# Mutations at the interface of an antibody Fv and a short-chain dehydrogenase/reductase

The target was a short-chain dehydrogenase/reductase from the Terrabacteria group, possibly a single domain of it.

Target sequence: MTKTILITGTSSGLGKGTARLFAHEGWNVVATMRRPEEERDLVQLPNVLVTRLDVQDRVSIVSAIEAAIARFERIDAVFKVVRRQ

Starting Fv, with the heavy (HC) and light (LC) chains each numbered sequentially: VH: QVQLLESGGKLVKPGGSLRLSCAASGFTFSNKRFIWIRQAPGKGLEWISYISGNGGRTIYADSLMGRFTISRDNAKNSLYLQMNSLRTEDTAVYYCARISVGVDIDFNIYDYLSHWGQGTLVTVSS VL: DIVMTQSPLSLPVTPGEPASISCRSSQSLVNDNGFNLLEWYLQKPGQSPQLLIYLASDRASGVPDRFSGSGSGTDFTLKISRVEAEDAGVYYCMQNLEYPWTFGGGTKVEIK

Predicted starting complex, target first:
Amino acid sequence: MTKTILITGTSSGLGKGTARLFAHEGWNVVATMRRPEEERDLVQLPNVLVTRLDVQDRVSIVSAIEAAIARFERIDAVFKVVRRQ
Amino acid sequence: QVQLLESGGKLVKPGGSLRLSCAASGFTFSNKRFIWIRQAPGKGLEWISYISGNGGRTIYADSLMGRFTISRDNAKNSLYLQMNSLRTEDTAVYYCARISVGVDIDFNIYDYLSHWGQGTLVTVSS
Amino acid sequence: DIVMTQSPLSLPVTPGEPASISCRSSQSLVNDNGFNLLEWYLQKPGQSPQLLIYLASDRASGVPDRFSGSGSGTDFTLKISRVEAEDAGVYYCMQNLEYPWTFGGGTKVEIK
């Protein structure tokens, strides 16, 4: 069964690059971000789910994981991108 | 307010059929996973079936021997259990339950049964 | 299906005394990442079951530290260091390594 990775902060930078890399390597990717409706590139990739996750909002974290399971039935890895402020 | 309400339990004769319903409210139903669990009088909990959010995956305990079918109608926020070829050992209170996701501070992800209905009694007797 | 065997079936306990409940699975509950997918639930009279322990040994949020889970592979234990009146009810172990998830037979803890 194809493995699934959930990645935070995928709207740009390291997170977006990581999402592309895993999708290219044949993983299912849950690419999460604060404003998924603005994402135009990752939505074009096969087996990529773009969904909302705000690390300050526990409900959004749970909702993103539930969306991932509904789409791909499993989560094998979580990649948490830490942003400097 | 999250609520699950089972209905349809009644007295049926062995060999009969019965459909149970579980009405859900207070949450987004369509992406949640559900199970049916039963409890025979004076006995413990028995997990009997599972359905995925879109209904595409269903799983049954081996003890059911193919006699039960779980289904869902996401437009009606409802979960169903079709029970056929009923036997006296199927006598139980039947619960529907919602599977939820927990995430701890170390980012460990786990599934758990967060909400249960009140149950509906099925009695199979001559 | 994975069979879960729980003992004892009934456990009368004097308040303030320890309690111990055993759960055994018909196969290892260790997943590919090395975690034991075993949970403990308490069903108080007239209530839905509530999660106490996940991943065999981790306490759920709000669960007092007098509850502890231990064990690995096929043998698991729930301990209550000092039983309180509010701990009365039926305790269940459940495996969530594979579907269908299955429960132990339950242990009724009664306060004497």
């Amino acid at each position: 069964m194809t493995k699934t990775i959930l990645i935070t902060g995928t709207s740009s930078g390291l997170g977006k690059g990581t999402a592309r890399l895993f999708a290219h390597e044949g993983w299912n990717v849950v690419a999460t971000m604060r404003r998924p409706e603005e994402e135009r590139d990752l939505v074009q990739l096969p087996n990529v789910l773009v969904t909302r996750l705000d690390v300050q909002d526990r409900v959004s974290i749970v909702s993103a994981i539930e969306a991932a399971i509904a789409r791909f039935e499993r989560i094998d890895a979580v990649f948490k991108v830490v942003r400097r402020q | 307010q999250v609520q699950l309400l089972e209905s349809g339990g009644k007295l049926v004769k062995p060999g009969g059929s019965l459909r149970l319903s579980c009405a859900a409210s207070g949450f987004t139903f369509s992406n949640k996973r559900f199970i049916w669990i039963r409890q025979a009088p004076g006995k413990g909990l028995e997990w009997i079936s599972y359905i995925s959010g879109n209904g595409g995956r269903t799983i049954y305990a081996d003890s059911l021997m193919g006699r039960f079918t779980i289904s869902r109608d996401n437009a009606k926020n409802s979960l169903y259990l079709q029970m056929n070829s009923l036997r006296t050992e199927d006598t139980a209170v039947y619960y529907c339950a919602r599977i939820s996701v927990g995430v701890d501070i170390d980012f460990n992800i786990y599934d758990y049964l967060s909400h249960w209905g009140q149950g509906t009694l099925v009695t199979v007797s001559s | 299906d994975i069979v879960m065997t729980q003992s004892p079936l009934s456990l009368p306990v004097t308040p303030g005394e320890p309690a111990s409940i055993s759960c055994r699975s018909s196969q290892s509950l260790v997943n590919d990442n090395g975690f034991n997918l075993l949970e403990w639930y308490l069903q108080k009279p007239g209530q839905s079951p509530q999660l106490l322990i996940y991943l065999a040994s981790d306490r759920a949020s709000g669960v007092p530290d007098r509850f502890s889970g231990s064990g690995s592979g096929t043998d698991f234990t729930l301990k209550i260091s000092r039983v309180e009146a509010e701990d009365a009810g039926v305790y269940y172990c459940m495996q969530n390594l594979e579907y269908p998830w299955t429960f132990g037979g339950g242990t009724k803890v009664e306060i004497k």

All structures and changes in binding described here were predicted by computation, and none was measured.

## CDR-H3 and the helical face of the target

The first variant carried HC I109N, in CDR-H3, where the isoleucine packed against I65 in a target helix. It was predicted to bind more tightly than the starting design and became the best design so far. The asparagine still lay against I65, but contacts shifted around it. HC N31 met target A70, HC N54 formed a hydrogen bond with the A70 backbone, and HC V103 reached target I61, while HC V101 left I65. The benefit may therefore have come from a change in how the loops were seated.

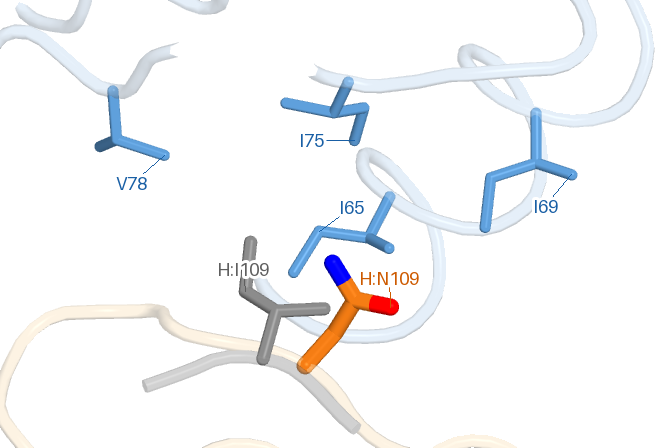
HC I109N beside target I65, I69, I75 and V78, with the old side chain in gray, the new one in orange and target residues in blue. Here and below, any dashes link polar atoms that lie close in one sampled model; the text follows the consensus of the predictions, so the two can differ.

The next mutation, HC V101R, replaced a CDR-H3 valine that rested on target E66. The result was a large predicted loss, and the valine was kept. The variant could not be placed on the target with confidence, so its contacts were unknown. Arginine might have been expected to pair with the glutamate, but its long, charged side chain probably did not fit the space that valine occupied.

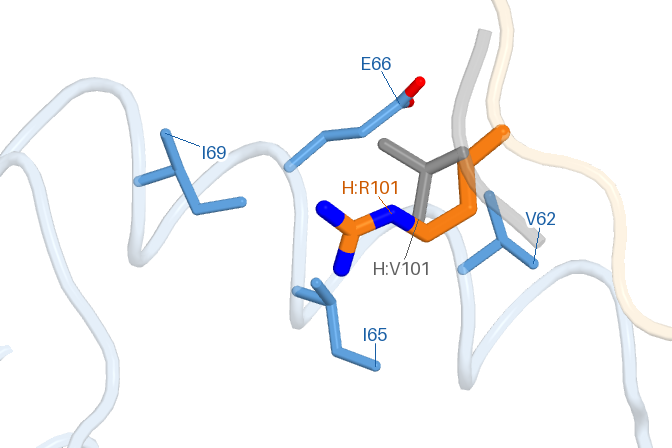
HC V101R, laid onto the earlier design's pose, with target V62, I65, E66 and I69.

HC F107W enlarged a CDR-H3 aromatic ring that touched target T8 and V78 in the strands, I61 in a helix, and L53, V55 and K80 in loops. This mutation was predicted to be advantageous and was carried forward with HC I109N. The tryptophan retained those partners except V55 and added I65, suggesting that the broader ring filled this largely hydrophobic site more fully. Elsewhere, HC R33 settled on target A70, HC Y50 formed a hydrogen bond with target E73, and HC S52 packed against E73. The contacts that HC N31, N54 and V103 had gained in the first variant were lost.

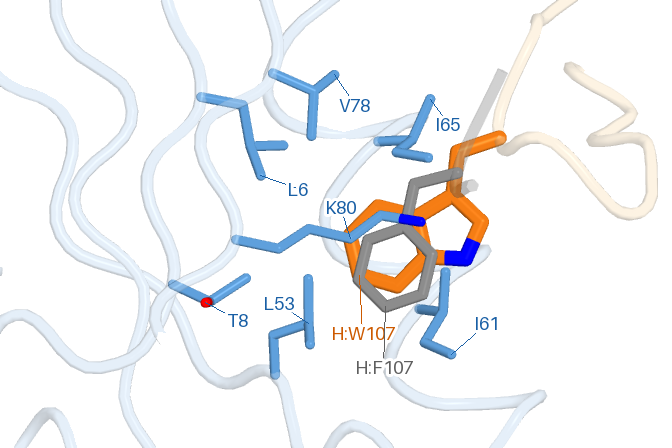
HC F107W among target L6, T8, L53, I61, I65, V78 and K80.

In HC S100T, a methyl group was added to a CDR-H3 serine that only grazed target E66. Predicted binding was essentially unchanged, and the mutation was not adopted. Threonine made the same marginal contact, so the extra carbon apparently found nothing useful to cover.

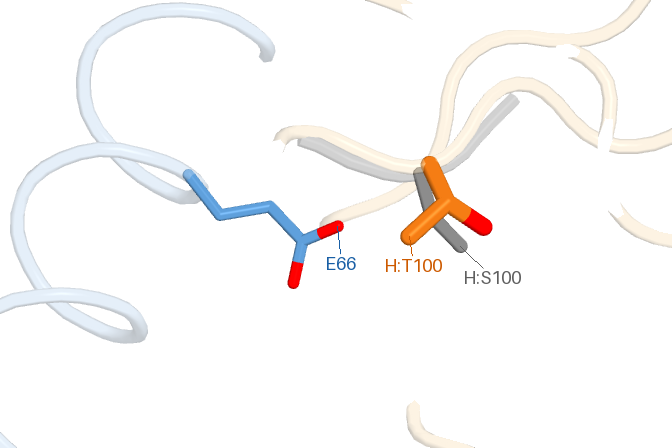
HC S100T next to target E66.

## CDR-H1 and the margins of CDR-H3

HC R33, in CDR-H1, lay across target I69 and A70 and was the site of the mutation R33I. The variant was predicted to bind much more weakly than the best design so far. Isoleucine made no lasting contact with the target, and CDR-H2 also lost ground: HC Y50 and S52 left target E73, and HC G53 lost its backbone hydrogen bond with A70. Arginine probably served here through its reach, which a shorter, branched side chain could not supply despite being more hydrophobic.

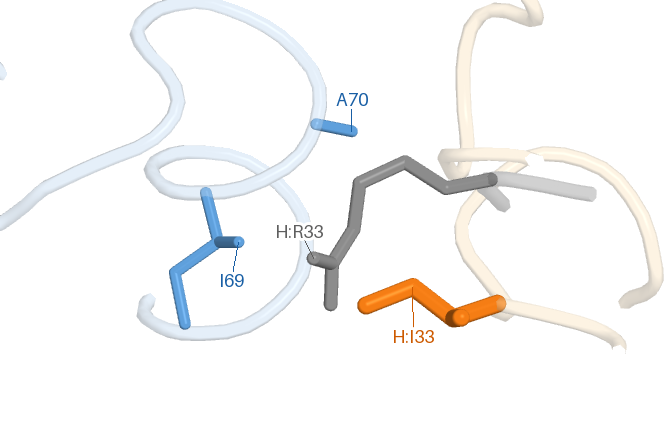
HC R33I with target I69 and A70.

HC I105D introduced a negative charge at a CDR-H3 position that had no stable partner on the target. It was predicted to be tolerated but brought no gain, and isoleucine remained. The aspartate also stayed clear of the target, which probably explains why so marked a chemical change mattered so little.

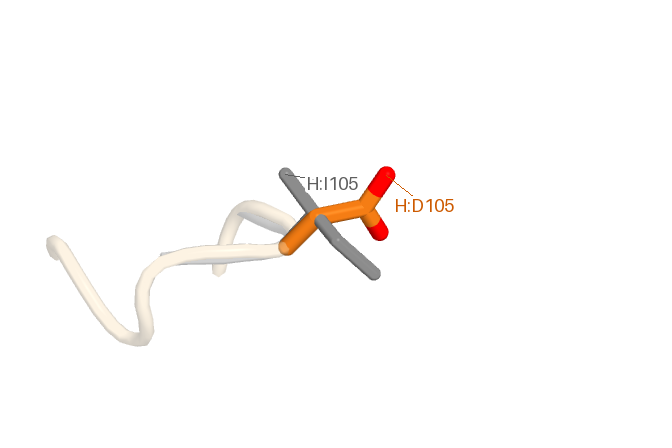
HC I105D, with no target residue near enough to be drawn.

At the neighbouring position, HC D104W replaced an aspartate that brushed target R58. A predicted loss followed, and the variant was set aside. The new residue formed a hydrogen bond with R58 through its backbone, a contact that did not account for the outcome. Removing a negative charge near the arginine, or adding a large ring with no surface to pack on, may have been responsible.

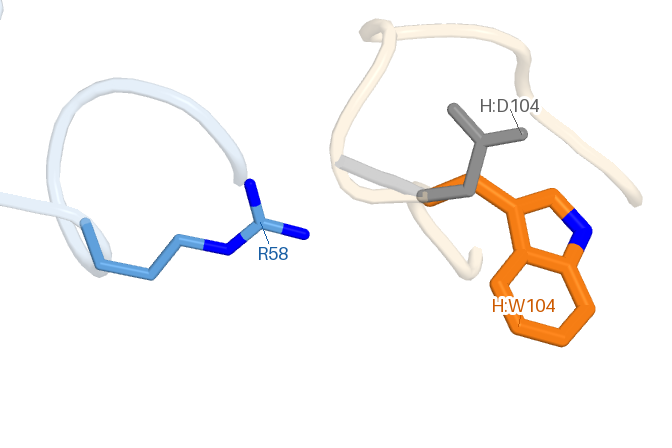
HC D104W beside target R58.

The CDR-H1 mutation HC N31D exchanged amide for carboxylate in a side chain that now rested on target A67. The variant was predicted to bind about as tightly as the best design so far and was not taken forward. Aspartate preserved the contact, consistent with a position at which shape mattered more than charge.

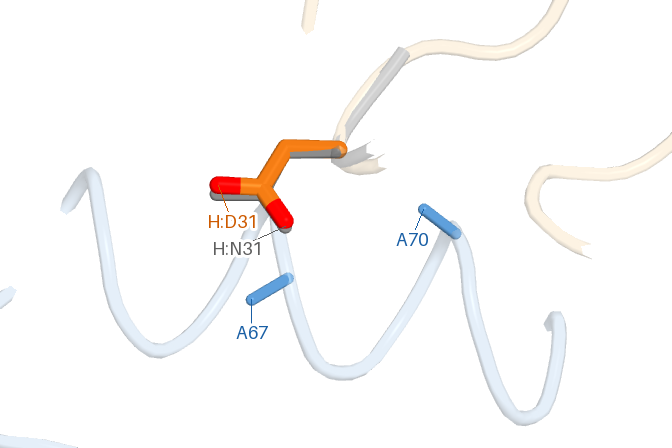
HC N31D near target A67 and A70.

## The heavy-chain loops from target R58 to E73

One variant combined HC S52N in CDR-H2 with HC I99P, V101Y and N109D in CDR-H3. Of the original residues, S52 packed on target E73, I99 lightly touched E66, and N109 lay against I65 and I69. V101 packed on E66 and I69 and made a backbone hydrogen bond to E66. Together the mutations were predicted to be severely damaging, and none was kept. No reliable pose emerged, and the loss could not be assigned to any one change. Proline may have distorted the loop, tyrosine may have crowded the helix, and aspartate would have placed a charge against hydrophobic residues.

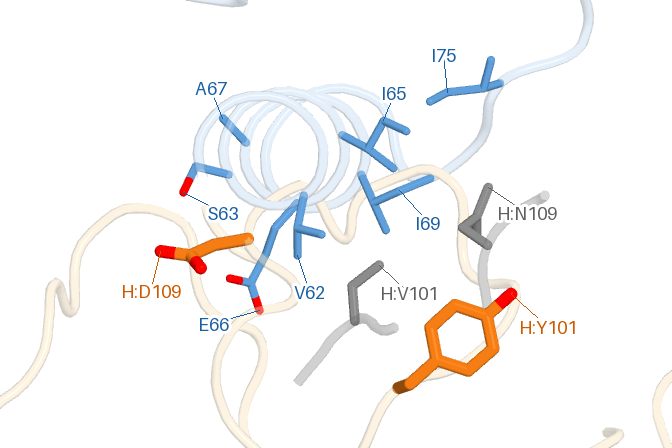
HC V101Y and N109D, laid onto the earlier design's pose, with target V62, S63, I65, E66, A67, I69 and I75.

Another variant contained HC K32R, Y50T, V103A and N109W. K32, in CDR-H1, formed a salt bridge with target E66, and Y50, in CDR-H2, a hydrogen bond with E73. V103 packed on target V62 and I65 while its backbone bonded to R58, and N109 touched I65 and I69. This combination was predicted to bind more weakly and was discarded. HC R32 preserved the salt bridge and HC W109 kept the asparagine's partners, but HC T50 no longer reached E73 and HC A103 retained only the backbone bond. HC D104 gained a backbone bond to target R58, while HC R33 left I69. The shortened side chains at positions 50 and 103 were plausible causes, although neither was tested alone.

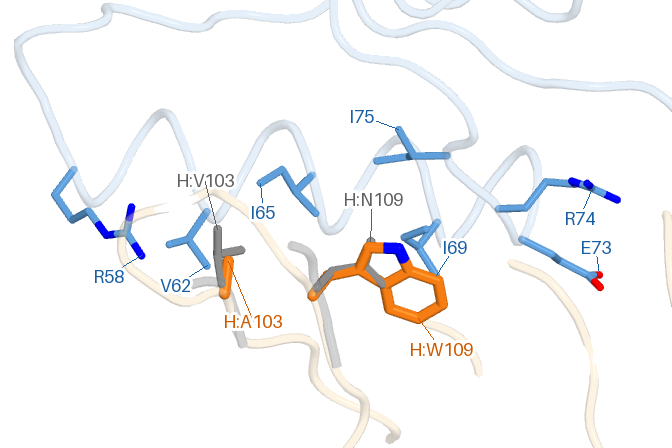
HC N109W and V103A with target R58, V62, I65, I69, E73, R74 and I75.

HC V101R was then examined in the presence of HC W107, with the valine packed on target E66 and I69 and bonded through its backbone to E66. It was again predicted to be strongly damaging and was not retained. This time a pose was obtained, in which the arginine had left E66, lay over target I65 and I69, and formed a hydrogen bond with the backbone of I75. LC N33 gained a bond to the backbone of target D76, but HC K32 lost its salt bridge with E66, HC N31 left A67 and HC R33 left A70. Accommodating the long side chain appeared to pull CDR-H1 away from the helix.

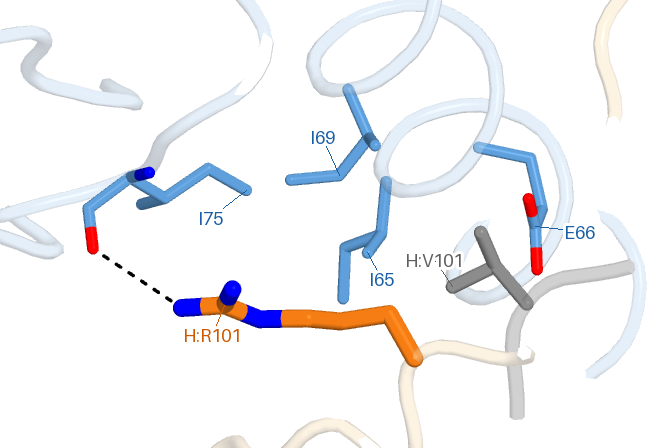
HC V101R with target I65, E66, I69 and I75.

## The light chain and the edge of the helix

LC W101Y reduced the size of a CDR-L3 aromatic residue that had no persistent contact with the target. The prediction showed no appreciable change in binding, and tryptophan was retained. Tyrosine likewise made no contact, suggesting that this position lay outside the working interface.

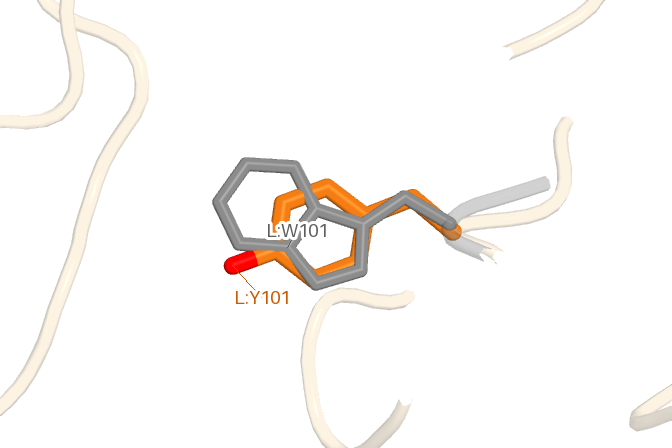
LC W101Y, with no target residue close enough to be shown.

HC R33K, Y50F, G53R and R57F were introduced together. R33 had covered target I69 and A70, while in CDR-H2 the backbone of G53 had bonded to that of A70. Y50 and R57 had held target E73 by a hydrogen bond and a salt bridge, respectively. The predicted loss was large, and the best design so far stood. HC R53 packed on A70, but HC K33, F50 and F57 all lacked stable contacts. HC N31 left target A67, HC S52 left E73, and HC V101 lost its backbone bond to E66. Phenylalanine offers neither a hydroxyl nor a charge to a glutamate, so the release of E73 probably contributed, though the individual effects were not separated.

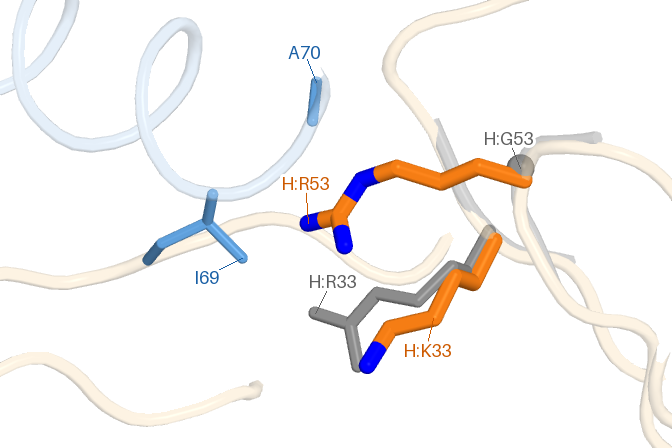
HC G53R and R33K with target I69 and A70, the old binder being laid onto the new pose.

A further variant joined HC G53A, N108R and S114A with LC N33K. Only G53 had a regular partner, through its backbone bond with target A70; the two CDR-H3 residues and LC N33, in CDR-L1, had none. The set gave a predicted gain and became the best design so far. HC A53 packed on A70 in place of the hydrogen bond, and LC K33 bonded to the backbone of target I75, while HC R108 and A114 remained out of contact. LC D32 came close to the like charge of target D76, and HC N31, R33 and S52 lost their contacts with A67, A70 and E73, respectively. The added methyl group and the longer reach of lysine offered possible explanations, but no single mutation could be credited.

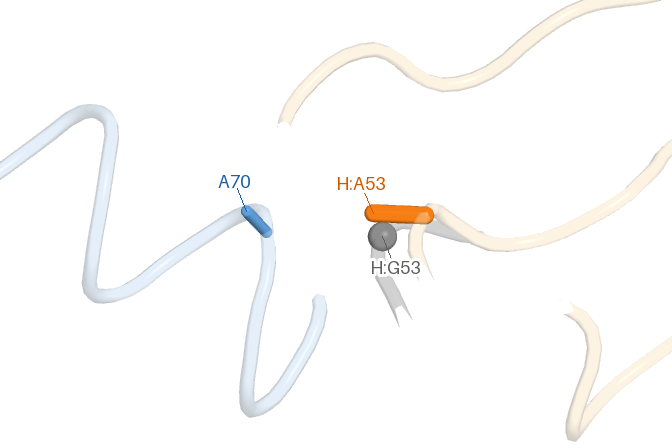
HC G53A against target A70.

HC N109I restored the starting residue at a position where asparagine now packed on target I69. The reversion was predicted to weaken binding, so asparagine stayed. Isoleucine contacted target I65 and I75 instead, and HC V101 moved from I69 to I65. HC Y50 and R57 both lost their polar bonds to target E73. As in the first variant, this position seemed to influence the seating of the other loops, which apparently outweighed the hydrophobic match of isoleucine to its neighbours.

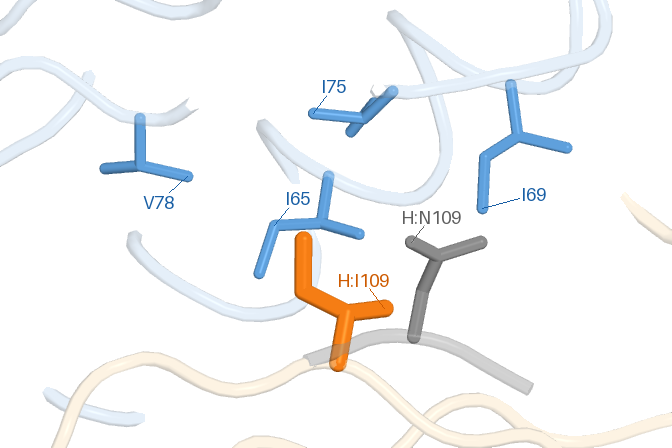
HC N109I among target I65, I69, I75 and V78.

## The resulting interface

The best design overall carried HC G53A, F107W, N108R, I109N and S114A, together with LC N33K. It was predicted to bind much more tightly than the starting Fv, and its interface was modelled with confidence.

Final sequences: VH: QVQLLESGGKLVKPGGSLRLSCAASGFTFSNKRFIWIRQAPGKGLEWISYISANGGRTIYADSLMGRFTISRDNAKNSLYLQMNSLRTEDTAVYYCARISVGVDIDWRNYDYLAHWGQGTLVTVSS VL: DIVMTQSPLSLPVTPGEPASISCRSSQSLVNDKGFNLLEWYLQKPGQSPQLLIYLASDRASGVPDRFSGSGSGTDFTLKISRVEAEDAGVYYCMQNLEYPWTFGGGTKVEIK

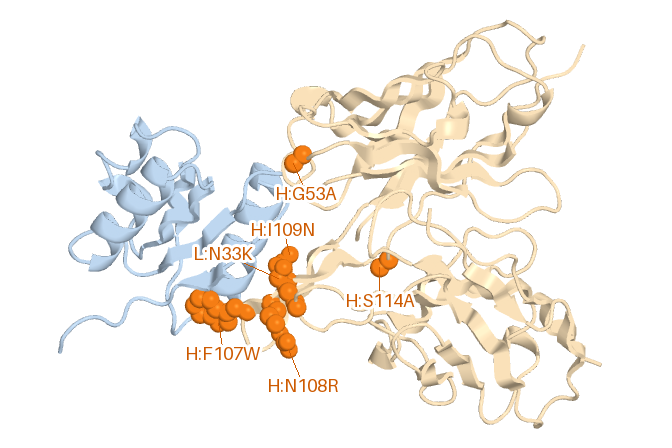
The final complex, with the target in pale blue, the binder in pale orange and side chains that differ from the start as orange spheres.

The predictions favored a large aromatic residue at HC 107, with tryptophan preferred to phenylalanine in the site formed by target T8, L53, V55, I61, V78 and K80. Along the helix, they favored compact side chains: valine at HC 101 against I69, valine at HC 103 against V62 and I65 with a backbone bond to R58, and asparagine over isoleucine at HC 109. The long arginine at HC 33 also covered I69. The target's glutamates were best met by a positive charge at HC 32 for E66, and by the HC Y50 hydroxyl and HC R57 charge for E73. Alanine at HC 53 against target A70 and lysine at LC 33 toward the I75 backbone were supported only as part of a group.

The changes to avoid, on these predictions, were arginine at HC 101, isoleucine at HC 33, tryptophan at HC 104 and combinations that removed the partners of target E73. The substitutions tried at HC 31, 100 and 105 and at LC 101 made little predicted difference.